The target is the DUF2175 domain-containing protein from Acidiplasma.

Target sequence: MEYNCYLCNKTIKTGEKFTFTKEGSVHLDCFISNKRKSLDEGRLEYLRTLSLILDYELTYLIQLLSLRTDDKESQELVRKRITAIEKESGETTNLIYNL

Starting minibinder sequence: QSAEELVEDLNEETAEKLFEMAKDPELAEEVIEALVKVAEDPAGKFKVMRLAEAAKDRPDIEEKFEEPFDKFFNQ

Backbone model:
């Protein structure tokens, strides 16, 4: 199954940062660029902050998904951190989406 | 252990349990219902994406979820 960016209509490739909104899957850069075009100047710094946070969150999620270990205690910790960062990424996405 | 609980704590082991449940038509419906609920928000969509990636090398499983997964991600 392929994921397509709803803004640029191109396939999201392995290694590209992306998130999900009510409208579907979307490249991080496309999402931020589109929001910037419609946003009041007084809120641009807030958007910049949120975009950096989301970038870091998605980067962290990618790194966590790549972790491999045979140690059960470590596996449990990684699972909990993945779940937590998925939640944080979704919340940051929603904050950006609703600006 | 319900499908909802397995999806909540998704990992390699619980994904395998969900795939085994999907072989039974009634349990497969329970799994899809749990995924629909979870995929209502962005955090849930990331989680369902992890399940979809785990299913890629399982043709019989991937076929059963192809339409639901497409709807979750490409509405």
């Amino acid at each position: 199954m392929e994921y397509n960016c709803y803004l640029c209509n191109k396939t999201i490739k392995t290694g590209e940062k992306f998130t999900f909104t009510k409208e579907g899957s979307v490249h991080l850069d496309c999402f931020i660029s589109n929001k910037r075009k419609s946003l009041d100047e007084g809120r641009l710094e807030y958007l910049r902050t949120l975009s950096l946070i989301l970038d870091y969150e998605l980067t962290y999620l990618i790194q966590l998904l790549s972790l491999r270990t045979d140690d059960k205690e470590s596996q449990e910790l990684v699972r909990k951190r993945i779940t937590a960062i998925e939640k944080e990424s979704g919340e940051t996405t929603n904050l950006i989406y609703n600006l | 252990q319900s499908a909802e609980e397995l999806v909540e704590d998704l990992n390699e082991e619980t994904a395998e349990k969900l795939f085994e449940m999907a072989k039974d038509p009634e349990l497969a419906e329970e799994v899809i219902e749990a995924l629909v609920k979870v995929a209502e928000d962005p955090a849930g969509k990331f989680k369902v994406m992890r399940l979809a990636e785990a299913a890629k090398d399982r043709p019989d499983i991937e076929e059963k979820f192809e339409e639901p997964f497409d709807k979750f991600f490409n509405q």

Nothing here was measured: every structure and every effect on binding is a computed prediction.

The first trial changes binder phenylalanine 46 to alanine, in helix 4. In this binder, the substitution is predicted to reduce binding sharply. The phenylalanine ring rests against target Thr19, Phe20, Leu58, Leu61 and Glu86, spanning strand and helix. Alanine leaves only a methyl group, and the variant cannot be placed reliably, which suggests that this largely hydrophobic pocket needs filling. The starting design remains the current lead.

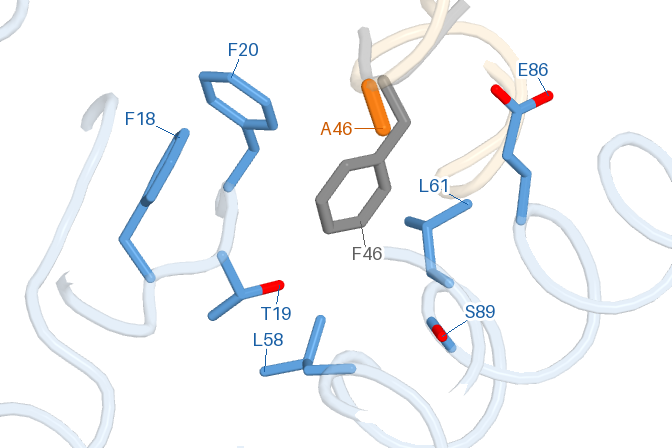
Phenylalanine 46 (gray) to alanine (orange), laid onto the earlier design's pose, with target residues including Phe20, Leu58 and Leu61 in blue. Each close-up shows one of several predicted models, with close polar atoms joined by dashes; the discussion ignores those that don't recur across predictions.

Next come phenylalanine 46 to tryptophan and methionine 49 to tyrosine, a helical turn apart. Predicted affinity after these substitutions stands above that of the current lead. Trp46 keeps target Phe20, Leu61 and Glu86, trading Thr19 and Leu58 for Phe18 and Leu65. Tyr49 meets the same target aromatics as methionine did, Tyr3, Phe18 and Phe20, and binder Lys47 gains a salt bridge to target Glu86. Larger rings may fill this surface better, though we cannot credit either alone. Both are carried forward.

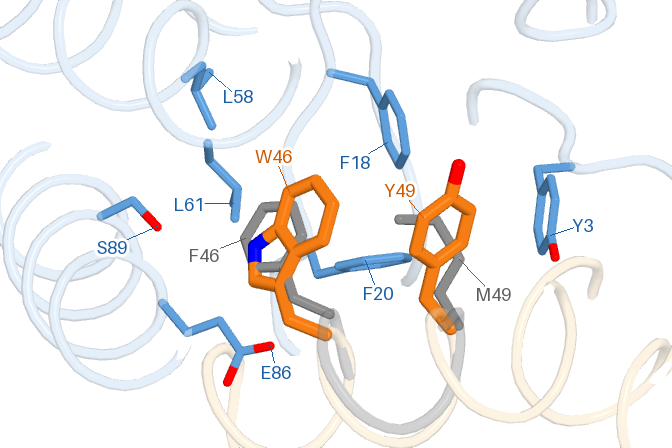
Phenylalanine 46 to tryptophan and methionine 49 to tyrosine, with target Tyr3, Phe18, Phe20 and Leu61.

Now take tyrosine 49 to phenylalanine with glutamate 53 to isoleucine, both in helix 4. Engineered into the current lead, they loosen predicted binding. Binder Tyr49 lies among the target's aromatic rings, and binder Glu53 hydrogen-bonds to target Tyr3. The variant has no dependable pose. Isoleucine cannot make that hydrogen bond, which is one plausible cost, but the missing tyrosine hydroxyl could matter too. Neither change is kept.

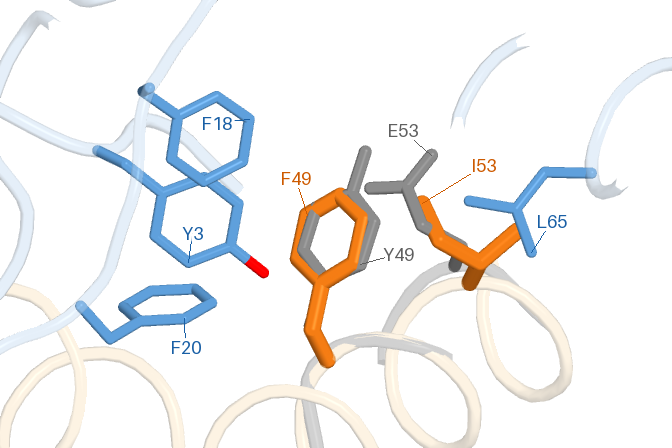
Tyrosine 49 to phenylalanine and glutamate 53 to isoleucine, with target Tyr3, Phe18, Phe20 and Leu65.

The sequence containing glutamine 75 to asparagine is expected to bind about as tightly as the current lead. This residue, at the binder's C-terminus, only grazes target Glu23, and the shorter amide grazes Lys22 and Glu23. A conservative change at the edge of the interface apparently has little to gain or lose, and Gln75 stays.

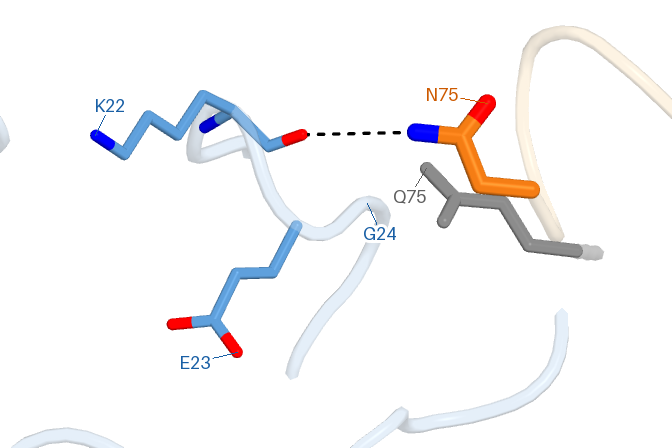
Glutamine 75 to asparagine, beside target Lys22, Glu23 and Gly24.

The next trial combines aspartate 9 to tyrosine, alanine 43 to tyrosine and asparagine 74 to serine. In this binder, they reduce predicted binding. The binder's loop residue Asp9 forms a salt bridge with target Arg79, its Ala43 brushes target Glu86 and Lys87, and its Asn74, in helix 5, hydrogen-bonds to the target backbone at Glu2 and Asn4. With no trustworthy pose for the variant, the lost charge, added bulk and shorter polar reach are all possible causes. The lead is unchanged.

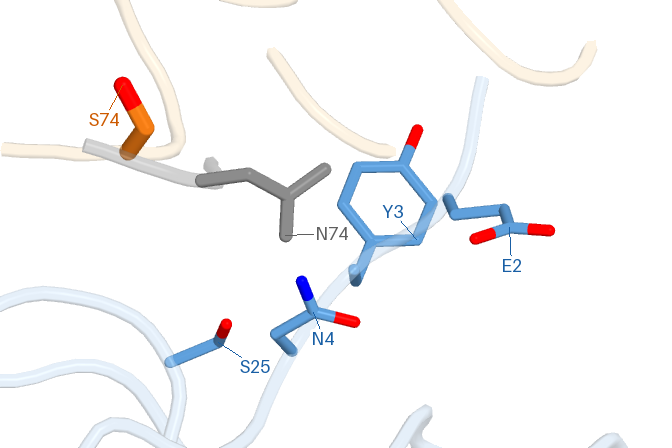
Asparagine 74 to serine, with target Glu2, Tyr3, Asn4 and Ser25.

Modelled affinity after phenylalanine 73 to leucine, in helix 5, stands above that of the current lead. Leucine gives up target Met1 but still touches Tyr3 and Phe20, and it adds a backbone-to-backbone hydrogen bond with target Ser25. Binder Asn74 also gains a hydrogen bond to that serine, while binder Pro42 meets target Thr21 and binder Lys45 bonds to that threonine's backbone. The smaller side chain may let the binder settle against the target's strands. Leu73 joins the lead.

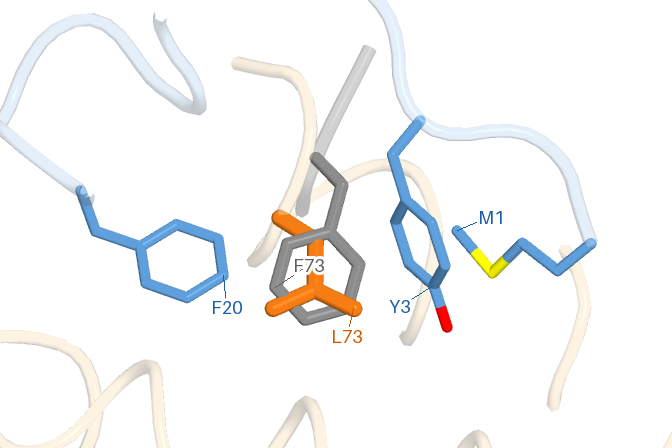
Phenylalanine 73 to leucine, with target Met1, Tyr3 and Phe20.

Back in helix 4, we have proline 42 to tyrosine, lysine 47 to histidine and lysine 56 to valine. Built into the current lead, they are predicted to loosen binding greatly. Beforehand, binder Pro42 touches target Thr21, Lys47 pairs with target Glu86, and Lys56 scarcely reaches target Met1. Afterwards, no convincing complex emerges. A bulky ring in place of proline and a weakened charge pair are both reasonable suspects, and all three changes are dropped.

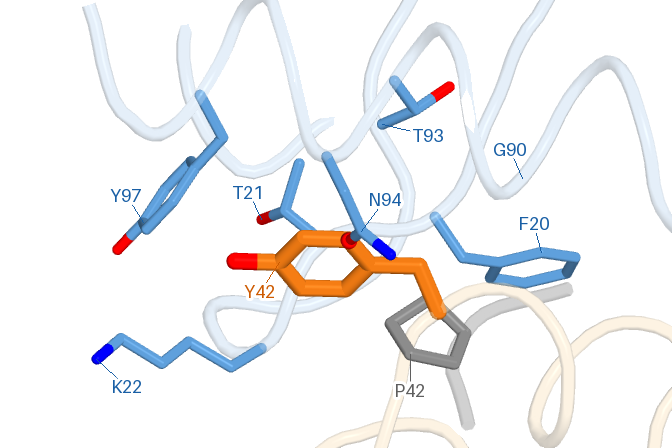
Proline 42 to tyrosine, with target Phe20, Thr21, Gly90 and Asn94.

The sequence containing tryptophan 46 to phenylalanine, tyrosine 49 to methionine and glutamate 66 to lysine is predicted to bind far more loosely than the current lead. The first two restore the starting residues. Both positions lose target Leu65, and position 46 exchanges target Phe18 for Thr19. Binder Pro42 shifts toward target Phe20, Gly90 and Asn94, and the hydrogen bonds from binder Lys45 and Glu53 disappear. This fits a preference for the larger rings, although the charge reversal at 66, which only skims target Met1 either way, may contribute. We keep the lead.

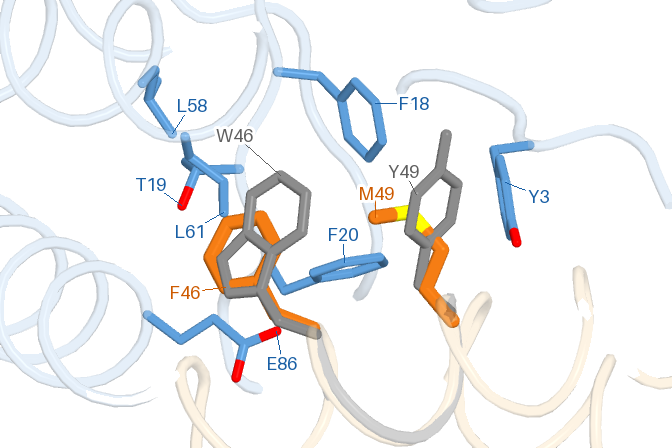
Tryptophan 46 to phenylalanine and tyrosine 49 to methionine, with target Tyr3, Phe18, Phe20 and Leu61.

Consider leucine 10 to glutamate, glutamate 53 to methionine and leucine 73 to isoleucine. In this binder, they strongly reduce computed binding. In the lead, Leu10 hardly touches target Arg79, Glu53 bonds to target Tyr3, and Leu73 sits on target Tyr3 and Phe20 with its backbone bonded to Ser25. The variant's placement is uncertain. Losing the glutamate's hydrogen bond could hurt, as could putting a beta-branched residue into helix 5. The set is discarded.

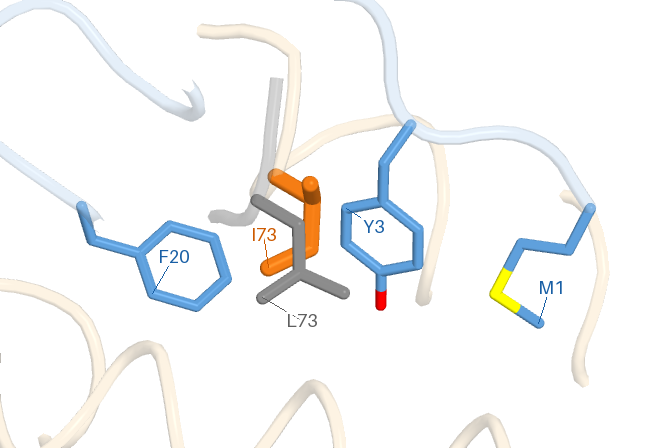
Leucine 73 to isoleucine, with target Met1, Tyr3 and Phe20.

Predicted affinity after arginine 50 to phenylalanine stands far below that of the current lead. This helix 4 arginine does two jobs: it lies against target Leu65 and Ile82, and it forms a salt bridge with target Glu86. Phenylalanine offers hydrophobic surface without the charge or flexibility, and the variant finds no clear binding position. Since this is a single substitution, we can assign the loss to position 50. Arginine stays.

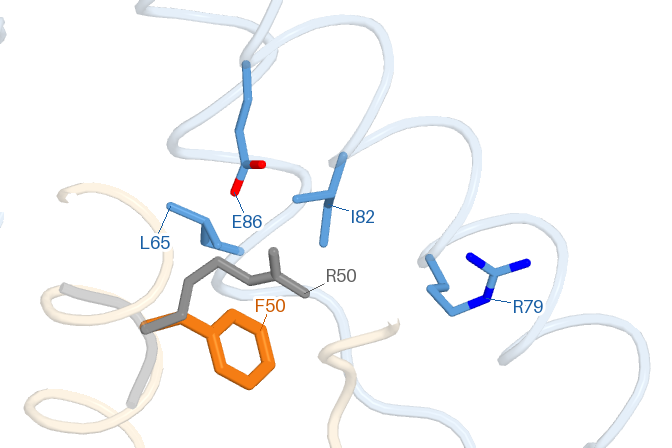
Arginine 50 to phenylalanine, with target Leu65, Arg79, Ile82 and Glu86.

Next are aspartate 9 to serine, tryptophan 46 to leucine and lysine 47 to glutamate. Introduced into the current lead, they greatly loosen modelled binding. In the lead, binder Asp9 and Lys47 pair with target Arg79 and Glu86, while binder Trp46 fills the pocket. There is no reliable new pose to inspect, but chemically the changes remove both charge pairs, shrink the pocket residue and could set two glutamates against each other. None is retained.

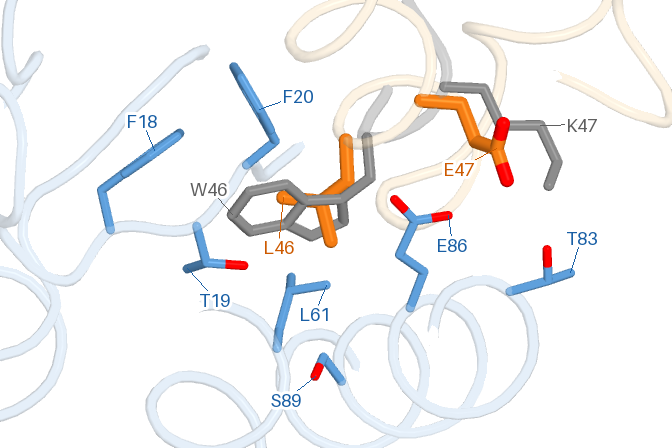
Tryptophan 46 to leucine and lysine 47 to glutamate, with target Phe18, Phe20, Leu61 and Glu86.

The sequence containing leucine 10 to valine, aspartate 41 to glutamate and arginine 50 to proline is expected to bind much more loosely than the current lead. The two binder loop residues make only glancing contact, with target Arg79 and Asn94 respectively. Proline removes the arginine that engages target Leu65, Ile82 and Glu86, and it may also distort helix 4. That seems the likeliest cause, but it is not isolated and the modelled complex is unreliable. The lead stands.

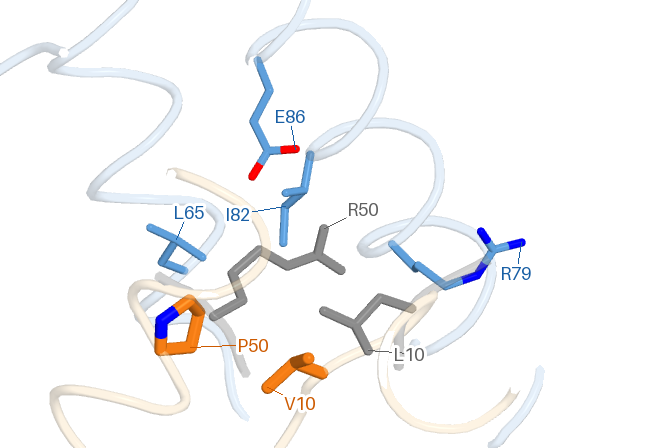
Arginine 50 to proline and leucine 10 to valine, with target Leu65, Arg79, Ile82 and Glu86.

In this binder, tryptophan 46 to alanine on its own reduces predicted binding severely. The indole ring touches target Phe18, Phe20, Leu58, Leu61, Leu65 and Glu86, and without it the binder has no well-defined position. As when alanine replaced phenylalanine here, the natural inference is that a large side chain anchors helix 4 in the pocket. Trp46 stays.

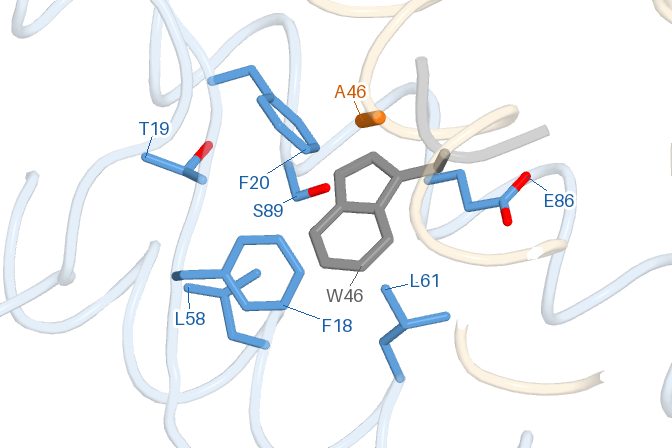
Tryptophan 46 to alanine, with target Phe18, Phe20, Leu58, Leu61 and Glu86.

Computed affinity after tryptophan 46 to isoleucine and tyrosine 49 to leucine stands far below that of the current lead. Together, the two binder rings cover target Tyr3, Phe18, Phe20 and the neighbouring leucines. Their replacements are still hydrophobic, yet give no credible pose. Hydrophobicity alone therefore seems insufficient for this pair, with size or flat aromatic shape probably mattering too. Both rings remain.

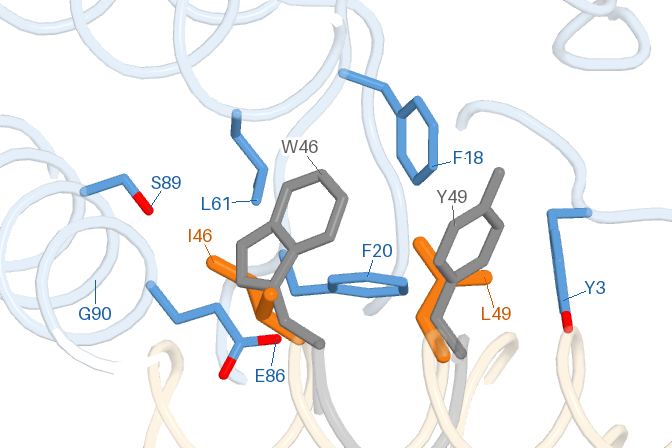
Tryptophan 46 to isoleucine and tyrosine 49 to leucine, with target Tyr3, Phe18, Phe20 and Leu61.

Now pair proline 42 to serine with tryptophan 46 to alanine. Engineered into the current lead, they are predicted to loosen binding. Ala46 retains only target Phe20 and Glu86. Ser42 leaves target Thr21, hydrogen-bonds to the backbone of target Phe20 and touches Gly90. Binder Lys45, Glu53 and Leu73 each lose a hydrogen bond, while binder Asp9 and Glu66 gain packing against target Arg79 and Met1. The drop is milder than with Ala46 alone, so serine may compensate in part, but the pair is not kept.

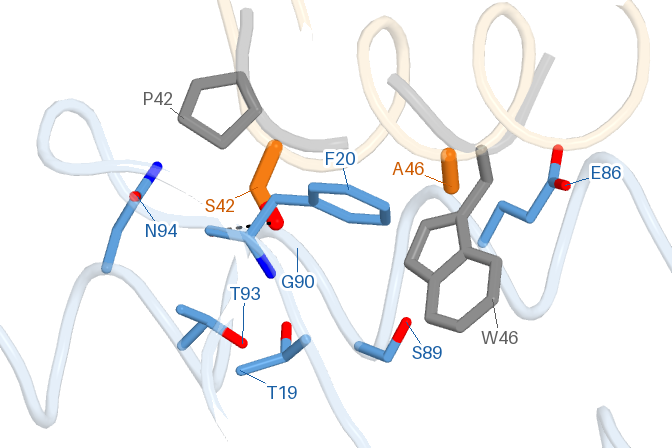
Tryptophan 46 to alanine and proline 42 to serine, with target Phe20, Glu86, Gly90 and Asn94.

The sequence containing lysine 17 to glutamate is predicted to bind with roughly unchanged tightness. Neither side chain at this helix 2 position makes lasting contact with the target. A salt bridge appears elsewhere, between binder Glu13 and target Lys72, without evident benefit, and the current lead keeps Lys17.

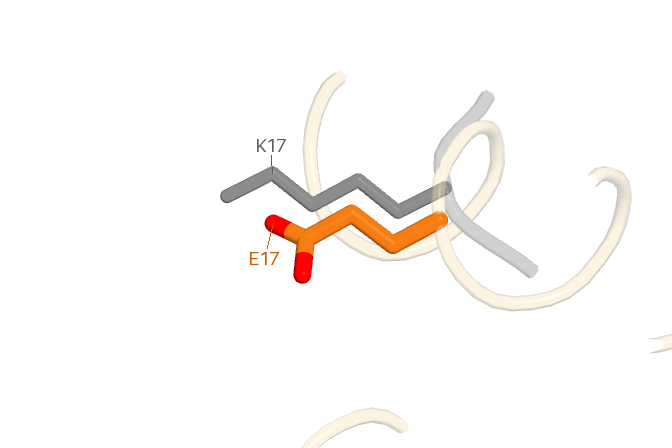
Lysine 17 to glutamate, with no target residue near enough to draw.

We turn to aspartate 9 to asparagine together with tryptophan 46 to alanine. In this binder, they sharply reduce predicted binding. Asparagine lacks the charge that pairs binder Asp9 with target Arg79, and alanine lacks the ring that lies among target Phe18, Phe20 and the pocket's leucines. The variant cannot be positioned with confidence. Ala46 alone already gives a large drop, so this tells us little about position 9. Neither substitution is kept.

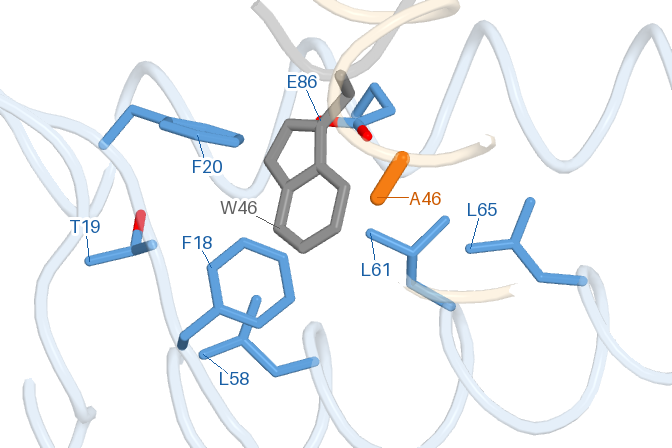
Tryptophan 46 to alanine, with target Phe18, Phe20, Leu58, Leu61, Leu65 and Glu86.

The next trial brings lysine 23 to glutamate, glutamate 40 to lysine and phenylalanine 72 to leucine, in helices 2, 3 and 5. Predicted affinity after these substitutions stands far above that of the current lead. None of these positions touches the target consistently, before or after. Binder Pro42 moves from target Thr21 to Phe20, Gly90 and Asn94, binder Lys45 loses its bond to target Thr21, and binder Leu73 loses one of its bonds to target Ser25. These contacts do not explain the gain. An effect on the binder's own fold is possible, but no single substitution can take the credit. All three enter the current lead.

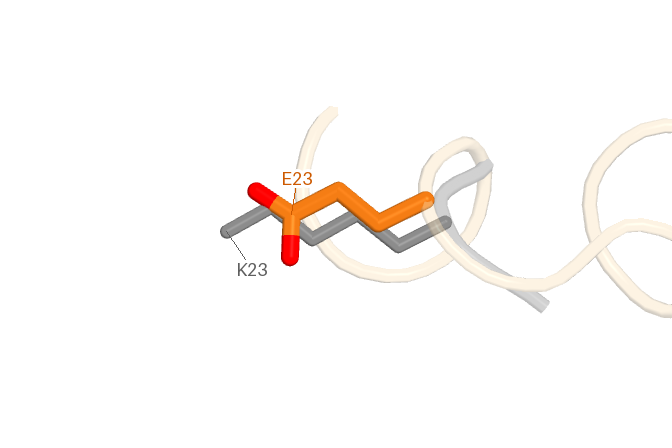
Lysine 23 to glutamate, with no target residue close enough to show.

Now take alanine 43 to methionine, in helix 4, with phenylalanine 69 to tyrosine, in helix 5. Engineered into the current lead, they greatly loosen modelled binding. Where alanine only brushes target Glu86, Lys87 and Gly90, methionine presses against the first two, and either ring at 69 touches target Met1. Binder Ala52 and Glu62 also reach that methionine, but binder Pro42 trades target Gly90 and Asn94 for Thr21, and binder Asp9 loses its salt bridge to target Arg79. Added bulk at either position may shift the binder on the target. Both changes are dropped.

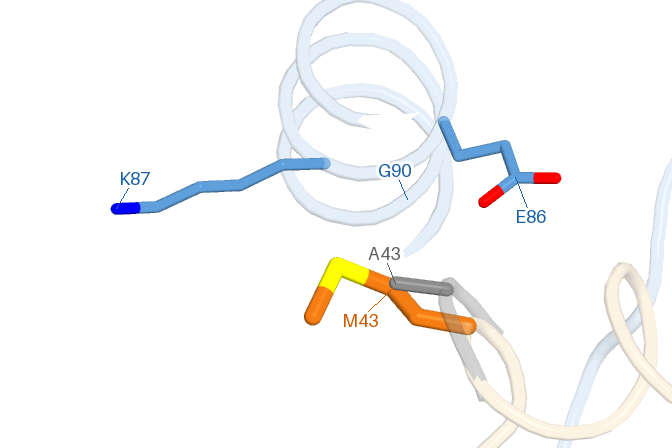
Alanine 43 to methionine, with target Glu86, Lys87 and Gly90.

The best design overall carries Glu23, Lys40, Trp46, Tyr49, Leu72 and Leu73. Its interface is confidently modelled, and it is predicted to bind far better than the starting design.

Final minibinder sequence: QSAEELVEDLNEETAEKLFEMAEDPELAEEVIEALVKVAKDPAGKWKVYRLAEAAKDRPDIEEKFEEPFDKLLNQ

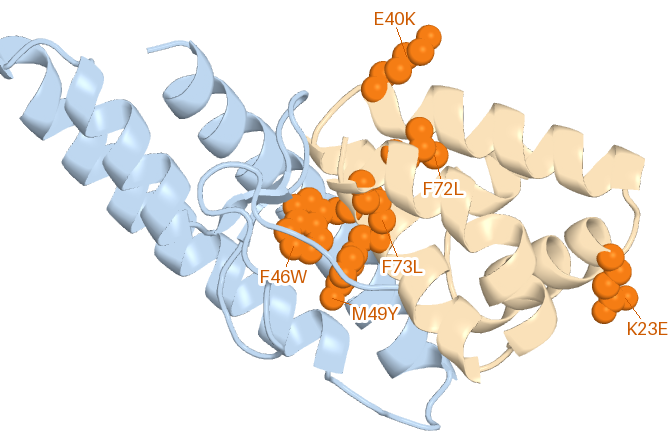
The whole final complex, with the target in pale blue, the binder in pale orange and the side chains that differ from the start as orange spheres.

So what does this target want from a binder? The predictions favor large aromatics on helix 4: tryptophan at 46, in the pocket lined by target Phe18, Phe20, Leu61 and Leu65, together with tyrosine at 49, against target Tyr3, Phe18 and Phe20. They favor arginine at 50, which combines packing with a salt bridge to target Glu86, and leucine over phenylalanine at 73, beside target Tyr3 and Phe20. Around this core, binder Asp9, Lys47, Glu53 and Asn74 make polar contacts that look worth preserving, although none is changed on its own.

The predictions argue against small or aliphatic residues at 46 and against phenylalanine or proline at 50. More tentatively, since the substitutions come in groups, they discourage added bulk at 42 or 43 and nonpolar residues at 53. They also reward looking beyond the interface, where three substitutions together bring a large predicted gain without any lasting target contact of their own.